Design review: a minibinder against a bacterial methyltransferase

The target is a methyltransferase type 11 domain-containing protein from Bacteria; the sequence shown may be one domain of it.

Target sequence: MKKVLNVGGNSKAIPLPPQYSEFEHLLLDIDPKGSPDIVCDARNLTTLESGQFDAVYCSHNLEHYYRHDVQRVLAGFLHVLKDGGFAHIRVPDIQELMRITIDRGLDIDDVLYQSPAGPIMVLDVLYGYSVEIERSKKDFFAHKTGFTHKSLMCIWCDIQKVSV

Starting binder, the first parent sequence: GKYKYLNIVMESLELDYDVYVFVETDDNPLLSASSNMSIEDGKYKVSLENVDEIKEVIAYLEDKEGKYKEVEVEFYKKDGIYYITVDLN

This is the structural model for those sequences.
Amino acid sequence: MKKVLNVGGNSKAIPLPPQYSEFEHLLLDIDPKGSPDIVCDARNLTTLESGQFDAVYCSHNLEHYYRHDVQRVLAGFLHVLKDGGFAHIRVPDIQELMRITIDRGLDIDDVLYQSPAGPIMVLDVLYGYSVEIERSKKDFFAHKTGFTHKSLMCIWCDIQKVSV
Amino acid sequence: GKYKYLNIVMESLELDYDVYVFVETDDNPLLSASSNMSIEDGKYKVSLENVDEIKEVIAYLEDKEGKYKEVEVEFYKKDGIYYITVDLN
């Protein structure tokens, strides 16, 4: 049975993409409240045994690290992955956001769209959901960096330092 | 193989669904995408560099309720780069 490490997924009650339906799902999170299988800071993944997982899934988590810590997290993904394994990373599209903001003439505090939780401003996508940051008093909901497809791929390739 | 791959999903503000592109090569059924993801004229475009020979590409849409739908995808190679196009219609 293939294994997927869900990094920062908060809870096993949140379903993984359908492609993982036959995978053994291990949840890794720093917050023990979600009852993760592994309580660990994603910056310290190199403390785990190497080559354990066929896949690493990381959704809405990587943008919460500073740029200098992203390299450390991704190196950890490379460490825990089997040869021929893959990381599957989901992040906001900052390039699309910049284009939309300019094309529509939006200011940073203009409403971009409505969510079930309420209006989402341009700043909420850039810096993290302001309502949740204020409500929770937790700065880990803040976005500390942003990505484009190219920028994230470049970091991954630089850390691996091999051609595919 | 020896290499470890990256599959990036850039979360779109303009789509009501997520687009997944899965690439099969000799060693790994999933591969990372390289730069220049875009949505133009109802098509989701991905380019891949430095990958093993692609045997098959499969694409899915996942809506907000977690339901998925396989969609048409085609690919070609030019100058060492694979160009993958997903039809979102």
């Amino acid at each position: 049975m293939k294994k997927v490490l869900n990094v920062g997924g908060n809870s096993k009650a949140i379903p993984l993409p359908p492609q993982y339906s036959e995978f053994e799902h291990l949840l890794l999170d720093i917050d023990p409240k979600g009852s993760p299988d592994i309580v660990c800071d994603a910056r310290n993944l190199t403390t785990l045994e190497s080559g354990q997982f066929d896949a690493v899934y990381c959704s809405h988590n990587l943008e919460h690290y500073y740029r200098h810590d992203v390299q450390r997290v991704l190196a950890g993904f490379l460490h825990v992955l089997k040869d021929g394994g893959f990381a599957h990373i989901r992040v906001p599209d900052i390039q699309e956001l910049m284009r939309i903001t300019i094309d529509r003439g939006l200011d940073i505090d203009d409403v971009l769209y409505q969510s079930p939780a309420g209006p989402i401003m341009v700043l909420d996508v850039l810096y993290g959901y302001s309502v949740e940051i204020e409500r929770s008093k937790k700065d880990f909901f803040a976005h500390k960096t942003g990505f484009t497809h190219k920028s994230l791929m470049c970091i991954w390739c630089d850390i691996q330092k091999v051609s595919v | 193989g020896k290499y470890k791959y990256l599959n990036i999903v850039m979360e779109s503000l303009e789509l009501d669904y997520d687009v997944y592109v899965f690439v099969e090569t000799d060693d790994n059924p999933l591969l990372s995408a390289s730069s220049n993801m875009s949505i133009e004229d109802g098509k989701y475009k991905v380019s891949l560099e430095n990958v093993d020979e692609i045997k098959e590409v499969i694409a899915y849409l996942e809506d907000k309720e977690g339901k998925y739908k396989e969609v048409e995808v085609e690919f070609y190679k030019k100058d060492g780069i694979y160009y993958i196009t997903v039809d979102l219609n």

All structures and all effects on binding described here were computed with a model, not measured.

1. The first design carries a single substitution, K4V, which is expected to leave binding as is. K4 sits in the loop leading into the binder's first strand. Its side chain hydrogen-bonds to the backbone of the target's L78 and L81, and its own backbone bonds to W156 and Q160. V4 still packs against L78 and L81 and adds G85 and W156, but keeps only the Q160 backbone bond. The binder's K2 now bonds to the backbone of L78, H79 and L81, which may make up for what the lysine gave. The parent sequence stays unchanged.

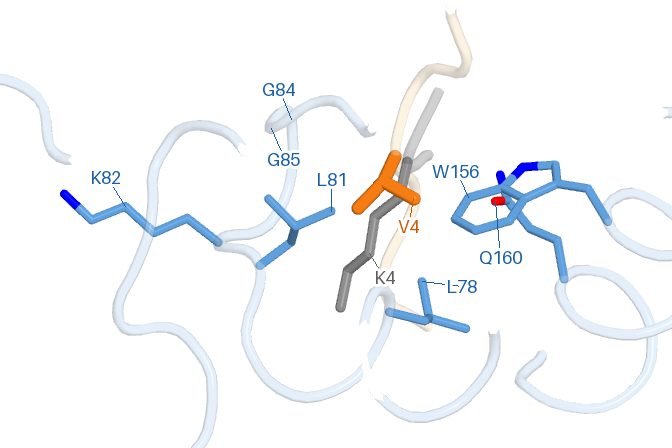
Close-up of K4V, with the old side chain in gray, the new one in orange and target residues including L78, L81, W156 and Q160 in blue. These views use one predicted model apiece and draw its polar contacts as dashes; the discussion ignores those that don't recur across predictions.

2. The next design combines Y20H + E62Q, and the predicted change in binding is a plain increase. Both positions lie on binder strands. Y20 packs on the target's P17 and H88, whereas H20 hydrogen-bonds to H88. E62 comes only marginally close to P18, whereas Q62 forms a hydrogen bond with R90. Nearby, the binder's Y60 gains packing on P18. The likely reason is that two polar side chains now find polar partners, but the substitutions were made together and their shares are unknown. Both are carried forward in the new parent sequence.

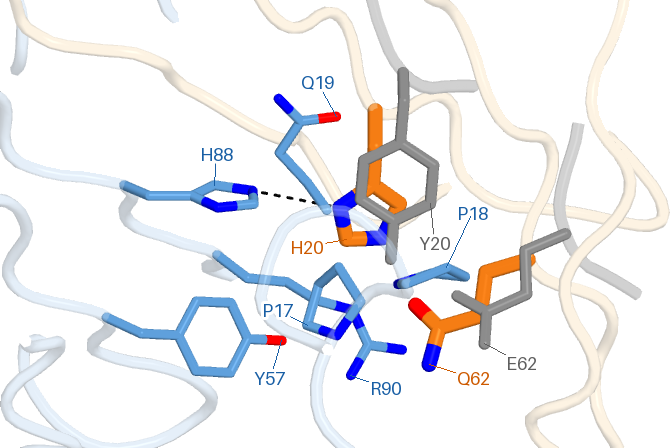
Close-up of Y20H and E62Q, with target residues including P17, P18, H88 and R90.

3. L13F was evaluated computationally for its effect on binding to the target, and the call is favorable, by a plain margin. Residue 13 is in the loop after the binder's first strand. L13 packs on the target's L97, I100, L112 and Y113. F13 keeps L97, L112 and Y113, gives up I100, and adds P92, D93 and V125. The backbone hydrogen bond to E96 is present in both. A larger aromatic side chain probably suits this mostly nonpolar patch because it covers more of it. As the only substitution here, L13F accounts for the predicted gain, and it joins the parent sequence.

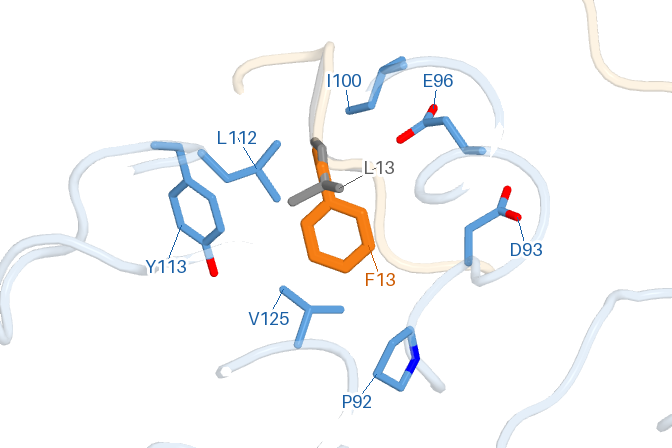
Close-up of L13F, with target residues including P92, D93, E96, L112, Y113 and V125.

4. With L30F + V71A, the binder's engagement with the target likely intensifies, again by a plain margin. L30, in a loop, has no steady contact with the target, while F30 packs on Q19. V71, on the last of the strands discussed here, makes no steady contact either before or after its change to alanine. Y60 of the binder also picks up packing on Q19. The larger aromatic side chain at 30 may help by reaching a target residue that leucine missed, but V71A came with it and neither can be credited alone. Both substitutions enter the parent sequence.

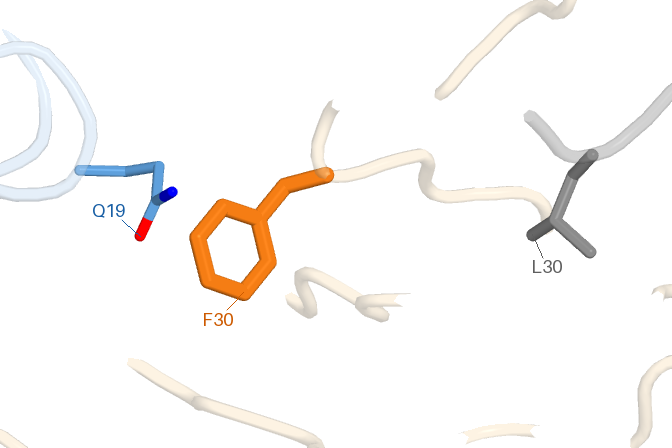
Close-up of L30F near the target's Q19, with the old binder laid onto the new pose.

5. Within the binder, L6Y + V9Y is predicted to decrease affinity for the target by a large amount. Both residues are on the first strand. L6 packs on the target's A87, I89, M153 and W156; Y6 keeps only M153 and W156. V9 shares backbone hydrogen bonds with I89 and V91, and Y9 retains only the one with I89, though it still packs on R90. Backbone bonds from the binder's Y5 to G85 and from E11 to D93 disappear as well. The bulkier tyrosines probably fit poorly along this closely paired edge. The parent sequence keeps L6 and V9.

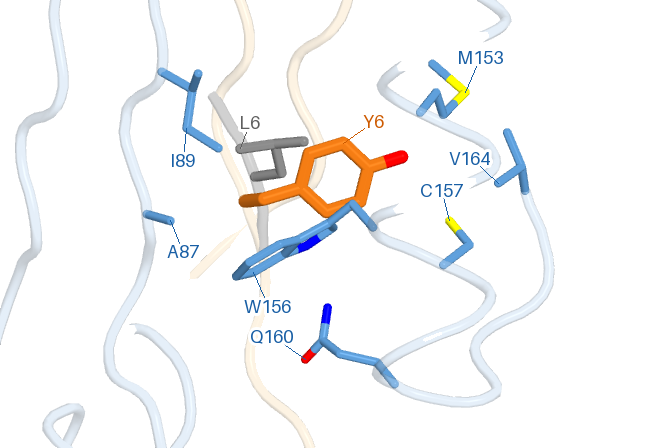
Close-up of L6Y, with target residues including A87, I89, M153 and W156.

6. For S32A on the binder, binding is predicted to be flat versus the parent sequence. S32 belongs to the loop before the binder's third strand. Neither the serine nor the alanine has a steady contact with the target, and no other contact shifts. Removing a small polar group that touches nothing would be expected to matter little, which agrees with the prediction. S32 stays.

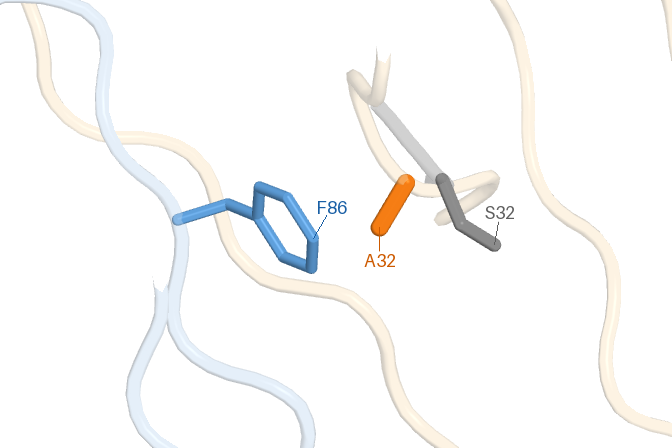
Close-up of S32A, with the target's F86 drawn.

7. Y60I + Y68S is expected to weaken binding severely. The two tyrosines sit on neighboring strands of the binder and face the target's N-terminal loop. Y60 packs on P18 and Q19, and Y68 on L16, P17 and P18. I60 and S68 have no steady contact with the target at all. The disturbance spreads: the binder's H20 loses its hydrogen bond and packing with H88, and F22 loses Q19. A new salt bridge from E11 to R90 does not offset this in the prediction. Large aromatic side chains probably suit this proline-containing loop, though the pair does not show which tyrosine matters more. Both remain in the parent sequence.

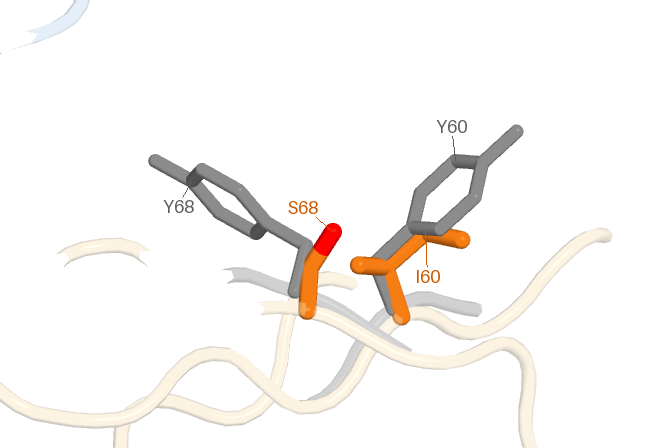
Close-up of Y68S and Y60I, with the old binder laid onto the new pose and no target residue close enough to be drawn.

8. For L6F + E11Y, the predicted change in binding is a plain decrease. Both positions are on the first strand. F6 retains all of L6's packing, on the target's A87, I89, M153 and W156, and adds L152. E11 hydrogen-bonds to H60 and packs on it. Y11 still packs on H60, adds R90 and Y113, and bonds to Y113 instead; the backbone bonds to V91 and D93 survive. The lost bond to H60 may contribute, but the contacts as a whole look richer and do not explain the drop. The parent sequence is kept.

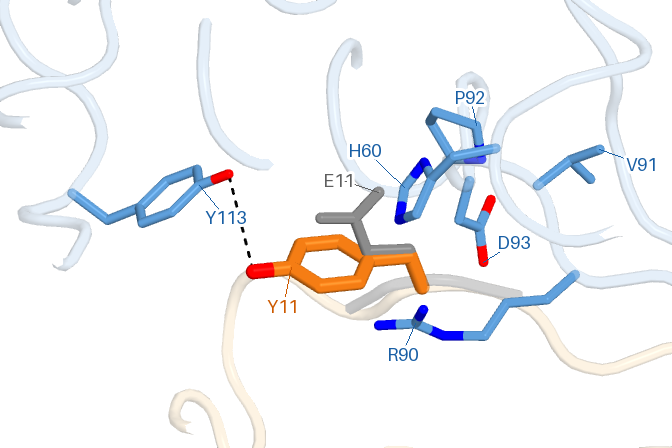
Close-up of E11Y, with target residues including H60, R90, V91, D93 and Y113.

9. L31G + S35A was evaluated computationally for its effect on binding to the target, and the call is neutral. L31 is in a loop and has no steady contact with the target, and neither does G31. S35, at the third strand, lies only at the fringe of H149, and A35 sits there in the same way. The one recorded change is elsewhere, where the binder's E14 stops packing on E96. Small changes at positions with so little contact would be expected to have little effect. Neither substitution is carried forward.

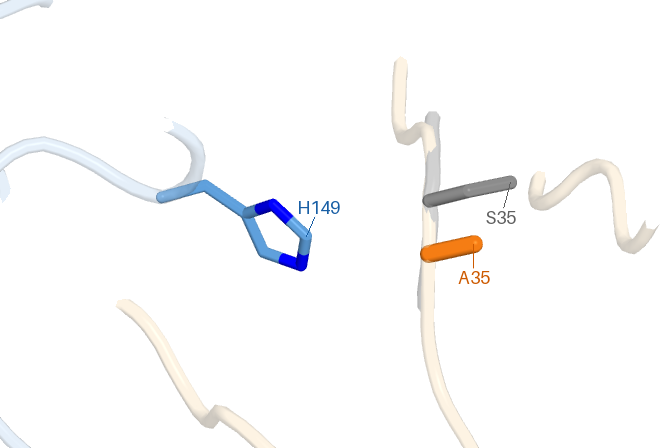
Close-up of S35A beside the target's H149.

10. With K2I + F30Q, the binder's engagement with the target likely remains steady. K2, near the binder's N-terminus, packs on D83, and I2 does the same. F30 packs on the target's Q19; Q30 loses that and comes only slightly near F86. E14 again gives up its packing on E96. The result suggests that the F30 contact with Q19 is worth little on its own, unless K2I hides a cost. The parent sequence retains K2 and F30.

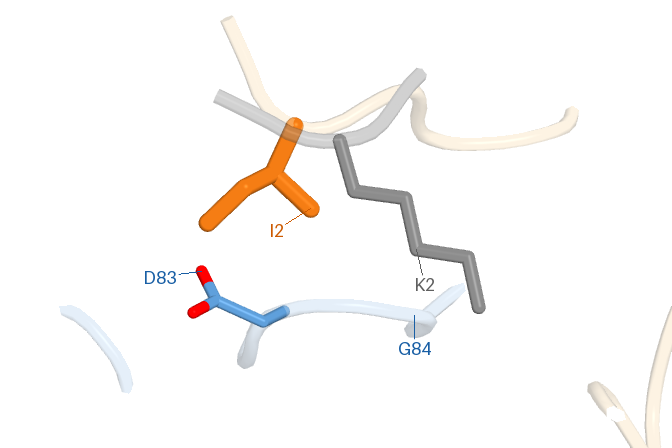
Close-up of K2I, with the target's D83 and G84.

11. Within the binder, Y3F + Y5S is predicted not to alter affinity for the target. Y3 packs on the target's Q160, and F3 extends that packing to C157 and V162. Y5 begins the first strand and bonds through its backbone to G85 and A87; S5 keeps both bonds. Elsewhere the binder's E11 gains a salt bridge with R90. Position 5 probably tolerates serine because its listed contacts come from the backbone, not the side chain. The parent sequence stays as it was.

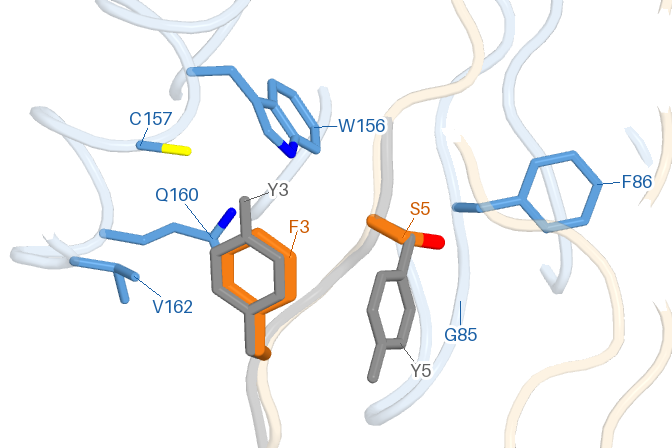
Close-up of Y3F and Y5S, with target residues including G85, W156, C157, Q160 and V162.

12. For M10P + E14D on the binder, binding is predicted to be far down versus the parent sequence. M10, on the first strand, packs on the target's V91, D93, T148 and H149, whereas P10 only grazes V91 and D93. E14, in the following loop, forms salt bridges with R99 and R104 and a backbone bond to E96; D14 keeps only the R99 salt bridge of these. The binder's E11 loses its backbone bond to D93, and S12 its bond to E96. Proline commonly disrupts strands, a probable factor here, but the shorter acid changed at the same time. Neither is adopted.

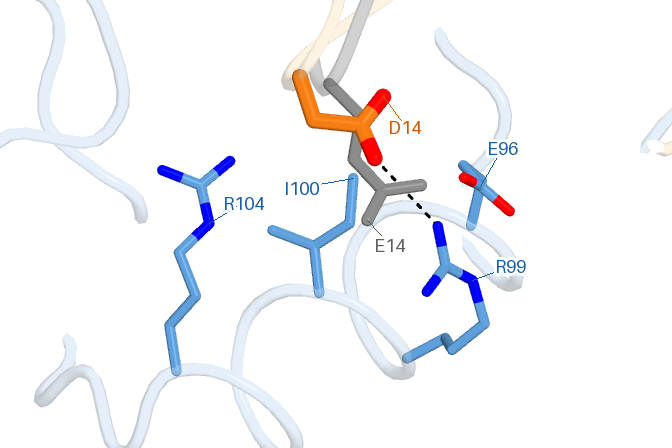
Close-up of E14D, with the target's E96, R99, I100 and R104.

13. K4R + E11Y is expected to weaken binding by a plain margin. R4 preserves the packing on the target's L78 and L81 and the backbone bonds to W156 and Q160. It loses the side-chain bond to the backbone of L78 but gains a salt bridge with D83. Y11 packs on H60 and R90 and keeps its backbone bonds to V91 and D93, yet gives up E11's hydrogen bond to H60. That loss is a plausible cause, and it also occurred with L6F + E11Y, but neither pair isolates it. K4 and E11 stay in the parent sequence.

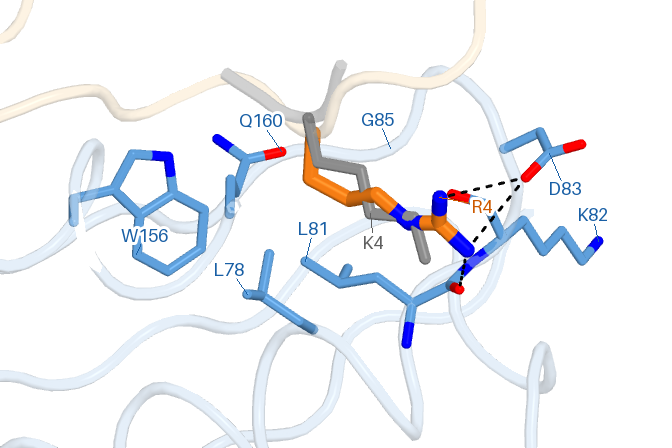
Close-up of K4R, with target residues including L78, L81, D83, W156 and Q160.

14. For Y3E, the predicted change in binding is none. The tyrosine's packing on the target's Q160 is gone, and E3 instead shares backbone hydrogen bonding with G84. That exchange may balance out. Together with the neutral Y3F + Y5S design, it suggests that this loop position does not depend on an aromatic side chain. Y3 is retained.

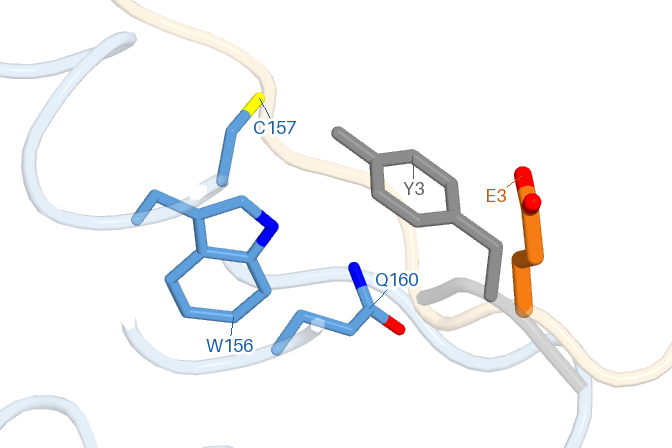
Close-up of Y3E, with the target's W156, C157 and Q160.

15. M10L + Q62V was evaluated computationally for its effect on binding to the target, and the call is strongly unfavorable. L10 still packs on D93 and H149 but loses V91 and T148. Q62 hydrogen-bonds to the target's R90, and V62 has no steady contact. The binder's H20 also loses H88, and Y60 loses Q19. Valine's side chain cannot hydrogen-bond, so the lost link to R90 probably contributes, but the share due to M10L is unknown. The parent sequence keeps M10 and Q62.

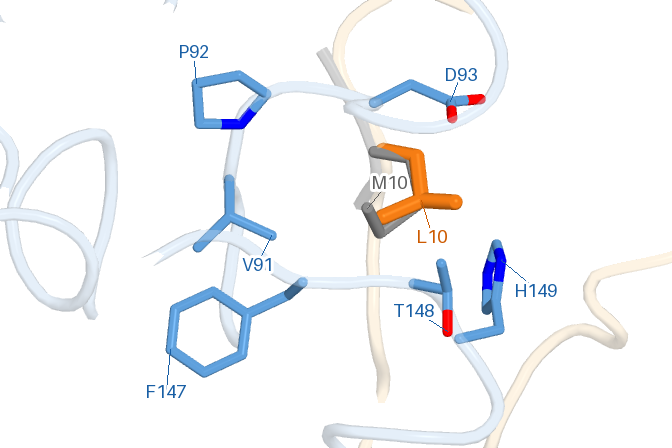
Close-up of M10L, with target residues including V91, D93, T148 and H149.

16. With S34E, the binder's engagement with the target likely remains steady. S34, in the loop before the third strand, makes a backbone hydrogen bond to H149. E34 loses it and stays only at the edge of that residue. The binder's neighboring S32 now bonds to H149, which may compensate. S34 is kept.

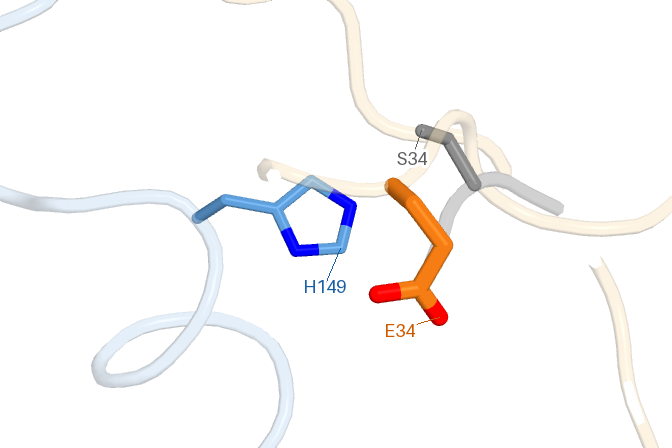
Close-up of S34E beside the target's H149.

The best design overall is therefore the parent sequence carrying Y20H, E62Q, L13F, L30F and V71A. Its interface is modelled with confidence, and its binding is predicted to be far better than that of the starting binder.

Final binder: GKYKYLNIVMESFELDYDVHVFVETDDNPFLSASSNMSIEDGKYKVSLENVDEIKEVIAYLQDKEGKYKEAEVEFYKKDGIYYITVDLN

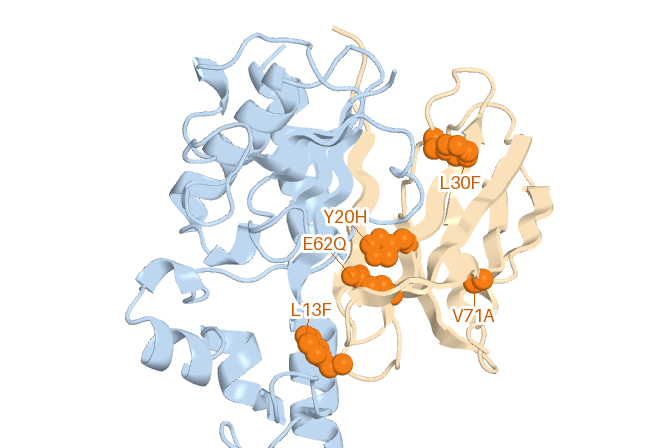
The whole final complex, with the target in pale blue, the binder in pale orange and the side chains that differ from the start as orange spheres.

What this target wants from a binder, as far as the predictions show, is a strand paired with its own edge from G85 to D93. The binder's residues 5 to 11 supply that pairing through their backbone. The predictions favor leucine at 6, facing A87, I89, M153 and W156, and methionine at 10; every design that changed either was predicted to be weaker, though always alongside another substitution. They also favor keeping valine at 9 and glutamate at 11, with the same caution.

Beyond the strand, phenylalanine at 13 is the clearest lesson, since it was tested alone: the patch around L97, L112, Y113 and V125 favors a large aromatic side chain. An acid at 14 suits R99 and R104, and glutamate reaches both. Tyrosines at 60 and 68 cover the loop from L16 to Q19, while histidine at 20 and glutamine at 62 offer polar partners to H88 and R90.

The predictions advise against proline within the paired strand, tyrosines at 6 and 9, and small or nonaromatic replacements for the tyrosines at 60 and 68. Positions 3, 32 and 34 appear tolerant, as does 4 toward valine, and the paired designs suggest the same for 2, 5, 30, 31 and 35. These are the places where changes for other purposes are least likely to cost predicted binding.